Student: How does the starting antibody Fv sit on its target, an HMA domain-containing protein from Pedobacter antarcticus?

Target: MAPLENIETLSLPVLGMTCAACAGSVESIIGSQPGVNKAEVNYATQSVKILFRPDQVQPTTFQKAVQSIGYDLILDTESGKEKQSP

Starting design: VH: QVQLVQSGAEVKKPGSSVKVSCKASGGNLRYAIISWVRQAPGQGLEWMGWITLSRGYTNYAQKFQGRVIITADESSNTAYMELNSLKSEDTAVYYCAKIDFIPDEDDEGRYIVLLGIWGQGTMVTVSS VL: DIVLTQTPLSLPVSLGDQASISCRSSQSYLDSNGYINFHWYLQKPGQSPKLLIYKVSNRASGVPDRFSGSGSGTDFTLKISRVEAEDLGVYFCSQASLGLSFTFGAGTKLELK

Structure prediction before any mutation:
Amino acid sequence: MAPLENIETLSLPVLGMTCAACAGSVESIIGSQPGVNKAEVNYATQSVKILFRPDQVQPTTFQKAVQSIGYDLILDTESGKEKQSP
Amino acid sequence: QVQLVQSGAEVKKPGSSVKVSCKASGGNLRYAIISWVRQAPGQGLEWMGWITLSRGYTNYAQKFQGRVIITADESSNTAYMELNSLKSEDTAVYYCAKIDFIPDEDDEGRYIVLLGIWGQGTMVTVSS
Amino acid sequence: DIVLTQTPLSLPVSLGDQASISCRSSQSYLDSNGYINFHWYLQKPGQSPKLLIYKVSNRASGVPDRFSGSGSGTDFTLKISRVEAEDLGVYFCSQASLGLSFTFGAGTKLELK
């Protein structure tokens, strides 16, 4: 049962959200990914909080998904470094 | 998998309002987006707007802004479309449809966006 | 907003004919996403619309190979090599815009002469 408790939390900036409807689109495409427990956009801070299983999905998957619908997701380490704790 | 079932046909007088329901079932609906599309008799399809079932974010087509109100009840996975100040030109079949994100096999990590699952439609007739 | 213009609006055919339906977009979507969200739907009499062709040229599950889609830029075409009775109905082109809004062509009614 270790995988049930291996949940990582990220809070990442989202670019291009010009209206509240954009928040719904971003939440939907990230939240629909296998391995995501929760995705919640804060429109006021222009960010998304993602609770996910790092053994099932990676932050680069969220970035590509968000780009597919016209927005961008800024990973914490633009140089390619990722958050450590799986 | 996911199914959309709409409320029954309605006959309305000009100046009144109609509220059509769309109940989603099956699959994981937590992040579902339900779109509304109408079709007047012998006419094409017009996208009206959508709502996220869980948090109620809405997006409206400009033509319907101010006349349409889309709502959702997360506990029942039901979306509602309410159209106010009805005119005879609003006589149409009203569809709900779920937005699908389909992985693009030709471009890894990209998604195709489409309306893959449609309700059966609800006829709304506006007449005196 | 994008406008999709379908031609013809009515296409009378005999069974076995070839059929061709055009859809022109008012804007060219020039980045790599431009074609990805262009689709065709078929609405048979008395039914809801159903996905027919997605991403310009890919047949949806169960769609026979007599259906083909093509196009690029602003000009897209749906072809039926030999029309069968179950192909009758209204064909809609569609584009999903970034931000998840949707546009439909006015439809082409494929009907018997």

Tutor: The structures and binding effects are computed estimates that only experiments could confirm. Numbering runs sequentially along each chain.

Heavy-chain Tyr31, Trp50, Tyr57 and Phe101 lie along the target helix spanning Ala20 to Ser32, and heavy-chain Arg55 forms salt bridges with target Glu27 and Glu40. Heavy-chain Tyr111 and light-chain Leu98 and Leu100 reach a second target helix, around Ala65 to Ile69.

Student: What does the first replacement, heavy-chain p.Arg110Asn, do?

Tutor: It is predicted to bind worse. In CDR-H3, arginine only grazes target Ser68, whereas asparagine hydrogen-bonds to it. However, a positive charge goes and heavy-chain Tyr31 loses its packing against target Glu27, which may outweigh the new bond.

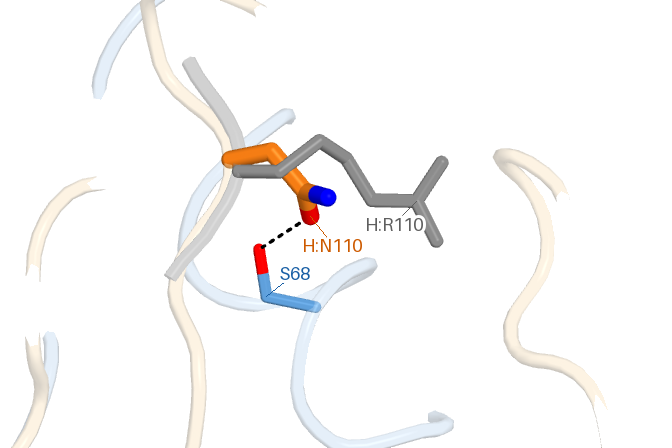
Heavy-chain p.Arg110Asn beside target Ser68, with the old side chain gray, the new orange and the target blue. Dashes in these pictures mark polar contacts in a single prediction; the description keeps to bonds found in a majority of the models.

Student: And heavy-chain p.Tyr31His with p.Phe101Ser?

Tutor: The pair greatly underperforms the start in silico. Both original rings rest against target Ser28 and its neighbors. Smaller, more polar residues plausibly cover that helix poorly, but the variant cannot be placed reliably.

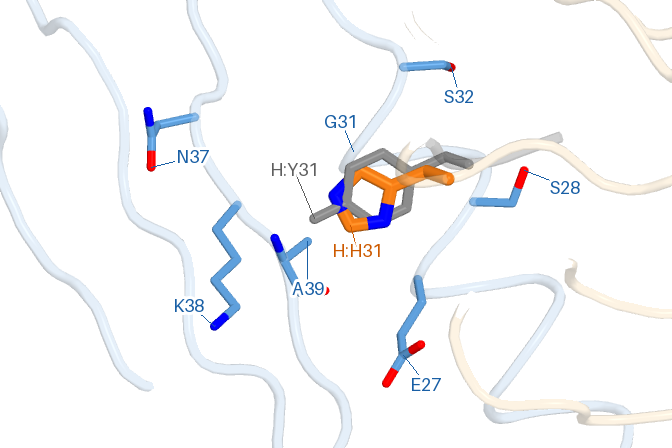
Heavy-chain p.Tyr31His near target Glu27, Ser28 and Ala39.

Student: What about heavy-chain p.Arg30Glu and p.Trp50Val?

Tutor: Predicted binding is worse, and the antibody sits differently. Glutamate loses arginine's hydrogen bond to the target Asn37 backbone, and valine loses tryptophan's contact with target Ala21. Either could be responsible.

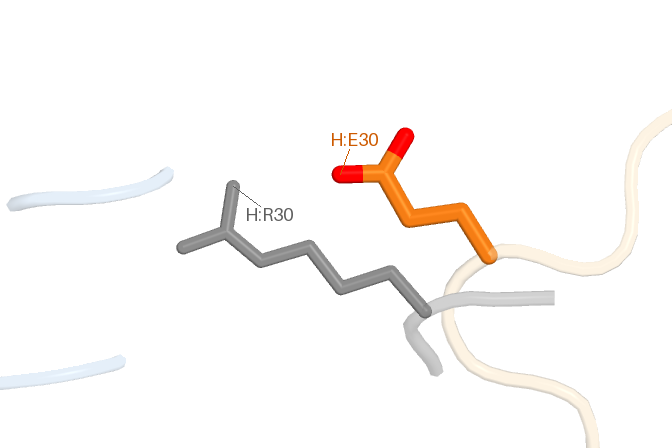
Heavy-chain p.Arg30Glu, with the old binder overlaid on the new pose.

Student: How do heavy-chain p.Val113Ile and light-chain p.Leu98Lys fare?

Tutor: They outperform the start in silico, giving the current lead. Valine scarcely reaches target Ile69, while the larger isoleucine packs against it and Ser68. Lysine trades leucine's contact with target Ile69 for Tyr71, keeping Gly70. Fuller coverage of this helix end may help, though neither replacement is tested alone.

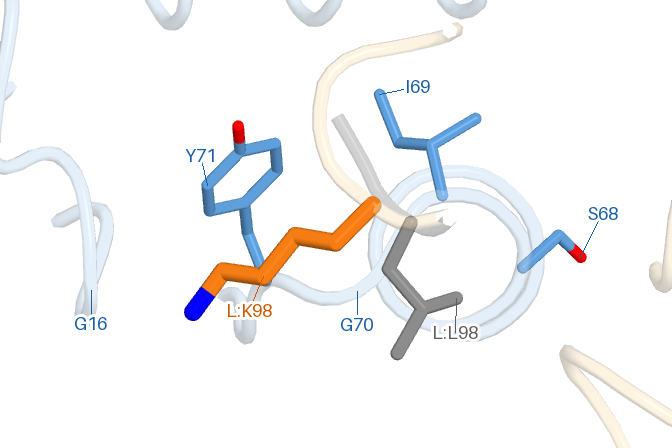
Light-chain p.Leu98Lys near target Ile69, Gly70 and Tyr71.

Student: On that lead, what about heavy-chain p.Tyr57Ala and p.Arg110Trp?

Tutor: That design is predicted to bind much worse. Alanine cannot cover target Ala23 and Gly24 as tyrosine does. Tryptophan meets target Gln67 and Ser68 instead of Lys64, and the salt bridge from heavy-chain Asp107 to that lysine disappears.

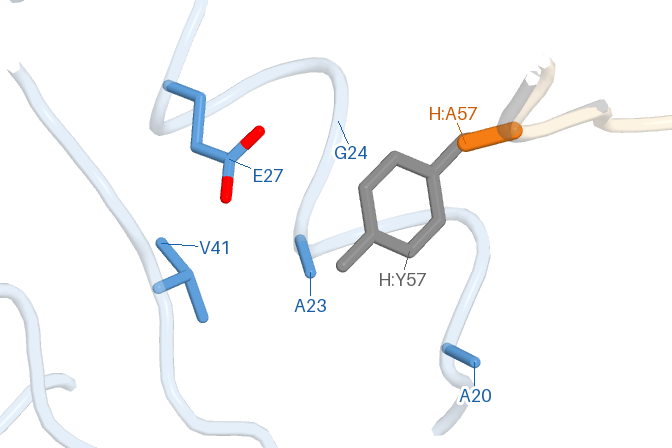
Heavy-chain p.Tyr57Ala near target Ala23 and Gly24.

Student: And light-chain p.Asn33Arg alone?

Tutor: Predicted binding is essentially unchanged, so the lead stays. Asparagine hydrogen-bonds to the target Gln67 backbone, while arginine finds no lasting partner. The heavy-chain Asp107 salt bridge also goes, suggesting that neither interaction is decisive.

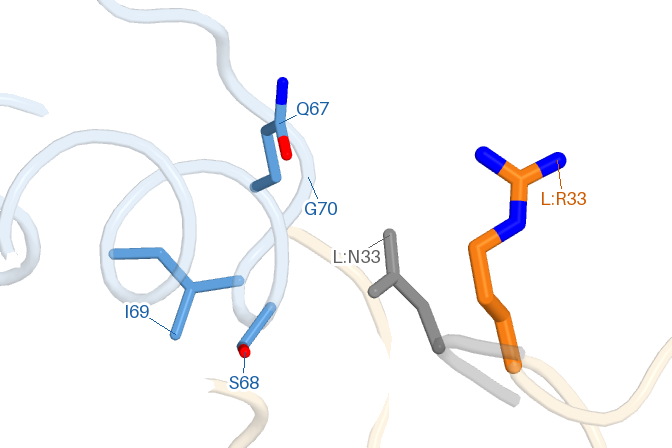
Light-chain p.Asn33Arg near target Gln67 and Ile69.

Student: What happens with heavy-chain p.Tyr57Phe and p.Gly109Ser?

Tutor: They underperform in silico. Phenylalanine still covers target Ala23 and Gly24. Serine touches target Lys64 but loses glycine's backbone hydrogen bond to Ala65, and neighboring backbone bonds to target Lys64 and Ser68 vanish. The cost could lie in a disturbed CDR-H3 or the missing tyrosine hydroxyl.

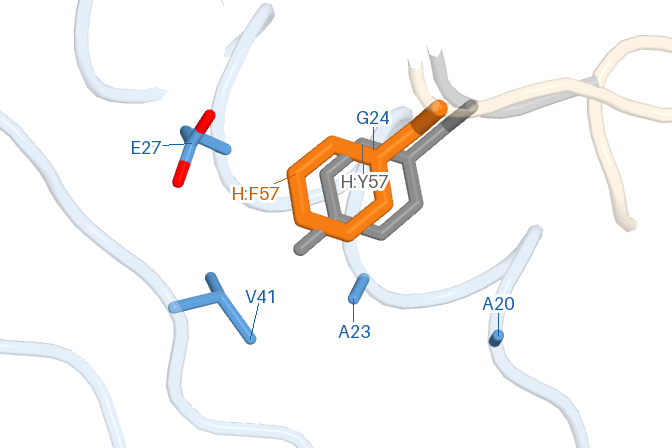
Heavy-chain p.Tyr57Phe near target Ala23 and Gly24.

Student: How about heavy-chain p.Tyr57His with light-chain p.Lys98Trp?

Tutor: Binding is predicted to be far worse. Tyrosine's fit against target Ala23 and Gly24 may suffer, as may lysine's against target Gly70 and Tyr71. Without a dependable pose, the cause stays open.

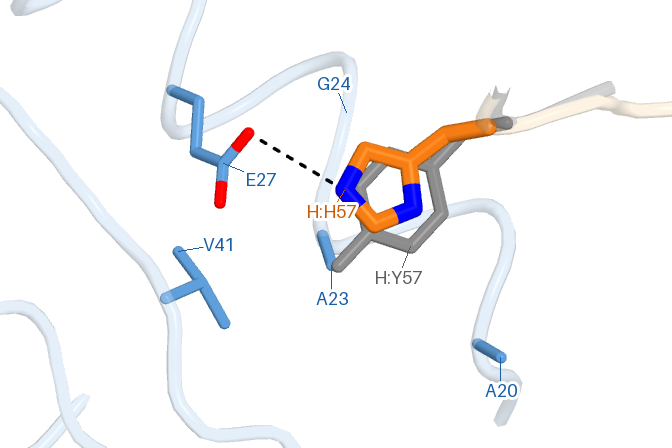
Heavy-chain p.Tyr57His near target Ala23 and Gly24.

Student: What comes of the round with heavy-chain p.Arg30Lys and p.Tyr57Leu?

Tutor: It underperforms by a wide margin in silico. Yet lysine keeps the bond to target Asn37, and leucine still meets target Ala23 and Gly24. Heavy-chain Trp50 shifts from target Ala21 to Gly24. These contacts don't explain so large a drop.

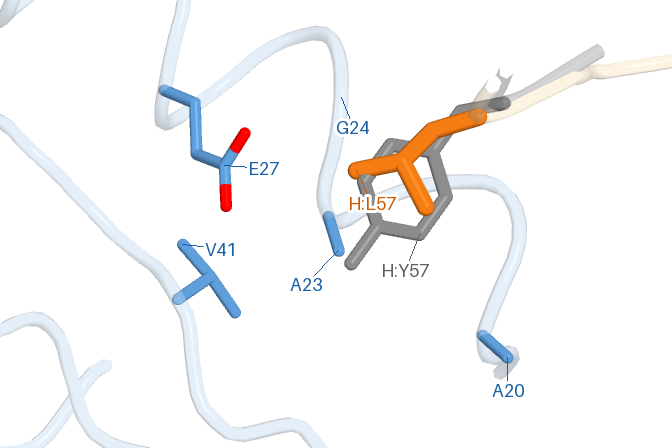
Heavy-chain p.Tyr57Leu near target Ala23 and Gly24.

Student: And heavy-chain p.Tyr31Val plus p.Arg55Gln?

Tutor: They are predicted to bind much worse, with no trustworthy pose. Valine lacks the ring that spans target Glu27, Ser28 and Gly31, and neutral glutamine cannot form arginine's salt bridges. Either loss could unseat the antibody.

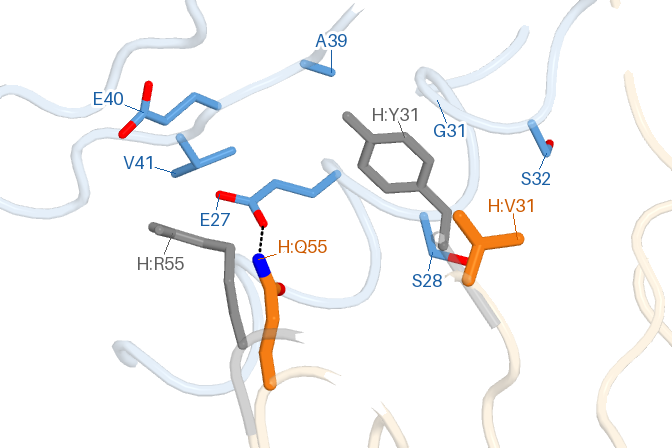
Heavy-chain p.Tyr31Val and p.Arg55Gln near target Glu27, Ser28 and Glu40.

Student: What does light-chain p.Asn33Leu do?

Tutor: It is predicted to bind better and joins the current lead. This CDR-L1 position exchanges its hydrogen bond to target Gln67 for packing against Ile69, while light-chain Lys98 gains a bond to the target Gly70 backbone. Since arginine brings no gain here, the benefit plausibly comes from pairing two hydrophobic side chains.

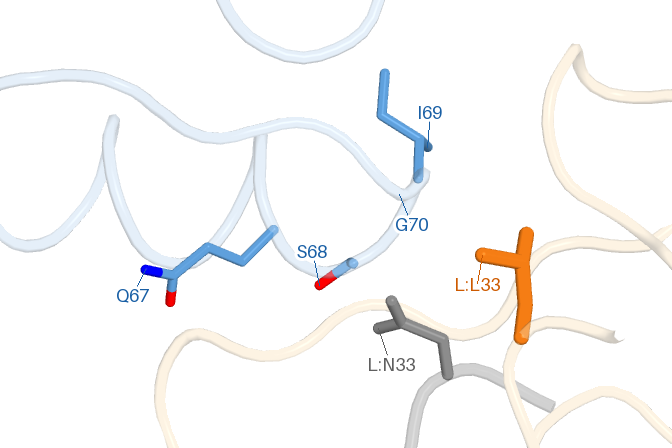
Light-chain p.Asn33Leu near target Gln67 and Ile69.

Student: Next, heavy-chain p.Tyr31Arg with p.Ile113Asp?

Tutor: In silico, this underperforms severely. No reliable pose emerges, but the replacements remove a ring from the first target helix and put a charge where isoleucine meets nonpolar target Ile69. Both could be costly.

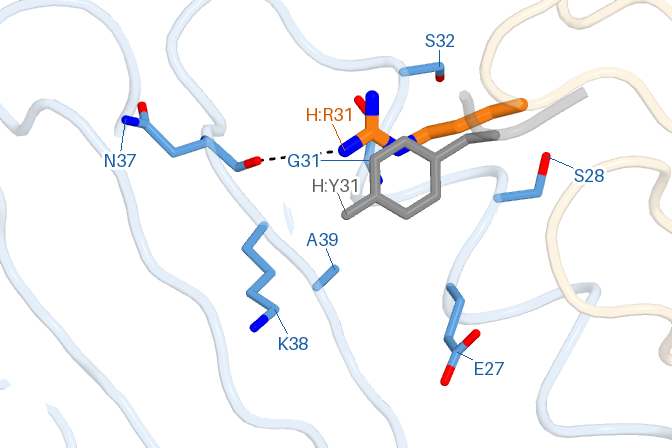
Heavy-chain p.Tyr31Arg near target Glu27, Ser28 and Ala39.

Student: And heavy-chain p.Leu29Phe with p.Tyr111Asn?

Tutor: This design outperforms in silico and becomes the current lead. Asparagine keeps the contact with target Ile29 and the backbone bond to Ser68, but gives up target Gln33 and Ala65. Heavy-chain position 29 has no stable target contact before or after. The contacts don't explain the gain, though altered loop shape might.

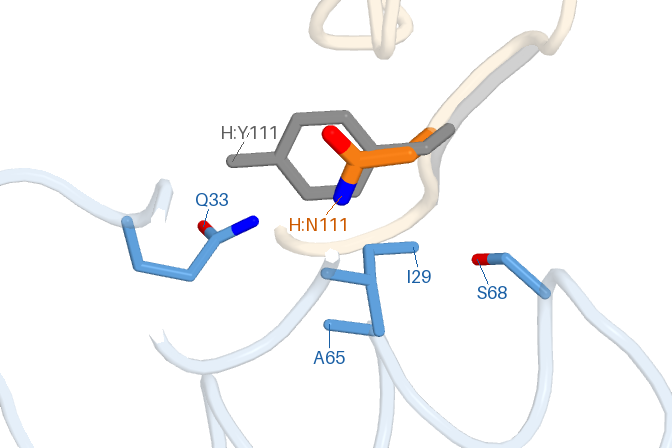
Heavy-chain p.Tyr111Asn near target Ile29, Gln33, Ala65 and Ser68.

Student: How do heavy-chain p.Arg55Leu and p.Tyr57Met compare?

Tutor: They are predicted to bind far worse. Leucine still touches target Glu27 but loses the salt bridges and the hydrogen bond to the target Val41 backbone. Methionine merely brushes the patch tyrosine covers, and the antibody shifts, consistent with a loosened CDR-H2.

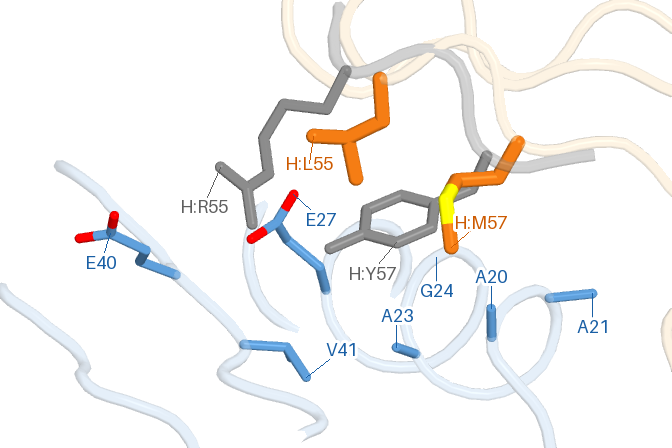
Heavy-chain p.Tyr57Met and p.Arg55Leu near target Gly24, Glu27 and Glu40.

Student: What about heavy-chain p.Tyr57Thr and p.Ile113Ser?

Tutor: The pair underperforms in silico. Threonine meets target Ala21 and Gly24 but leaves Ala23, and serine hardly reaches target Ile69. Backbone hydrogen bonds gained elsewhere apparently fail to offset the reduced nonpolar packing.

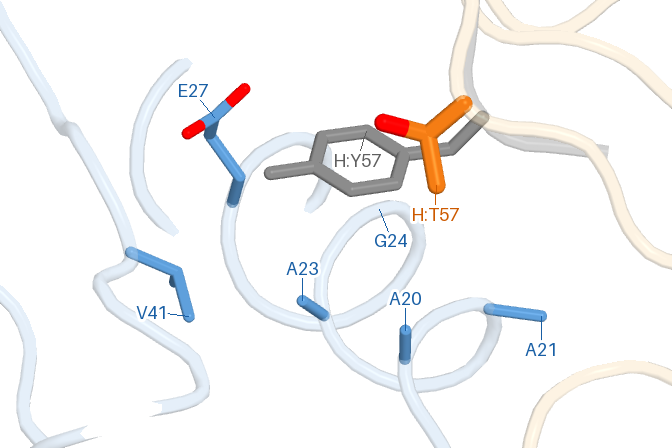
Heavy-chain p.Tyr57Thr near target Ala21, Ala23 and Gly24.

Student: And heavy-chain p.Tyr57Arg with light-chain p.Leu33Ile?

Tutor: Predicted binding is much worse. Arginine keeps tyrosine's contacts and adds a salt bridge to target Glu27 and a bond to the Val41 backbone. But heavy-chain Arg55 loses its own bond there, suggesting competition. Isoleucine, branching nearer the backbone than leucine, only skims target Ile69.

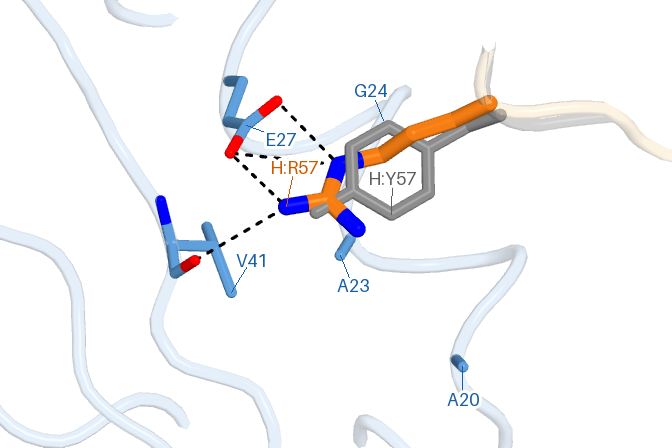
Heavy-chain p.Tyr57Arg near target Gly24, Glu27 and Val41.

Student: Which design comes out best overall?

Tutor: The one carrying heavy-chain p.Leu29Phe, p.Tyr111Asn and p.Val113Ile with light-chain p.Asn33Leu and p.Leu98Lys. It is predicted to bind far better than the start, with a confidently modelled interface.

Final design: VH: QVQLVQSGAEVKKPGSSVKVSCKASGGNFRYAIISWVRQAPGQGLEWMGWITLSRGYTNYAQKFQGRVIITADESSNTAYMELNSLKSEDTAVYYCAKIDFIPDEDDEGRNIILLGIWGQGTMVTVSS VL: DIVLTQTPLSLPVSLGDQASISCRSSQSYLDSLGYINFHWYLQKPGQSPKLLIYKVSNRASGVPDRFSGSGSGTDFTLKISRVEAEDLGVYFCSQASKGLSFTFGAGTKLELK

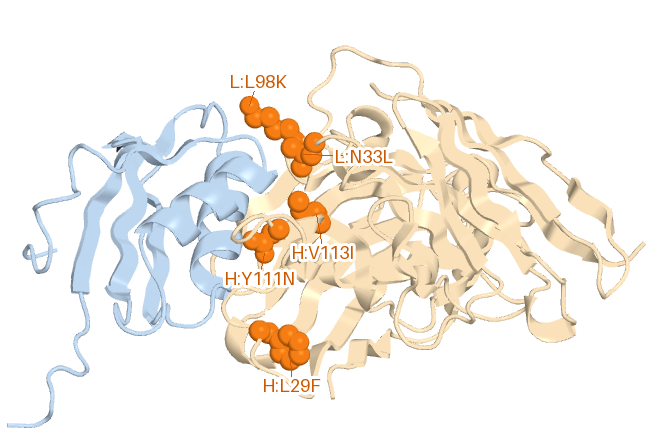
The final complex, with the target pale blue, the binder pale orange and changed side chains as orange spheres.

Student: So what does this target want from a binder?

Tutor: Along the first helix, the predictions favor keeping heavy-chain Tyr31 and Phe101 against target Ser28, heavy-chain Tyr57 over the small target residues Ala23 and Gly24, and positive heavy-chain Arg55 beside target Glu27 and Glu40. Every design replacing one of these underperforms, though always with a second replacement present.

At the second helix, they favor hydrophobic side chains around target Ile69, from heavy-chain Ile113 and light-chain Leu33 and Leu100, with light-chain Lys98 reaching target Gly70 and Tyr71. Only the gain from light-chain Leu33 is isolated.

They argue against removing those rings, neutralizing heavy-chain Arg55 or making heavy-chain position 113 polar. An added hydrogen bond or salt bridge may not pay if it disturbs neighboring contacts.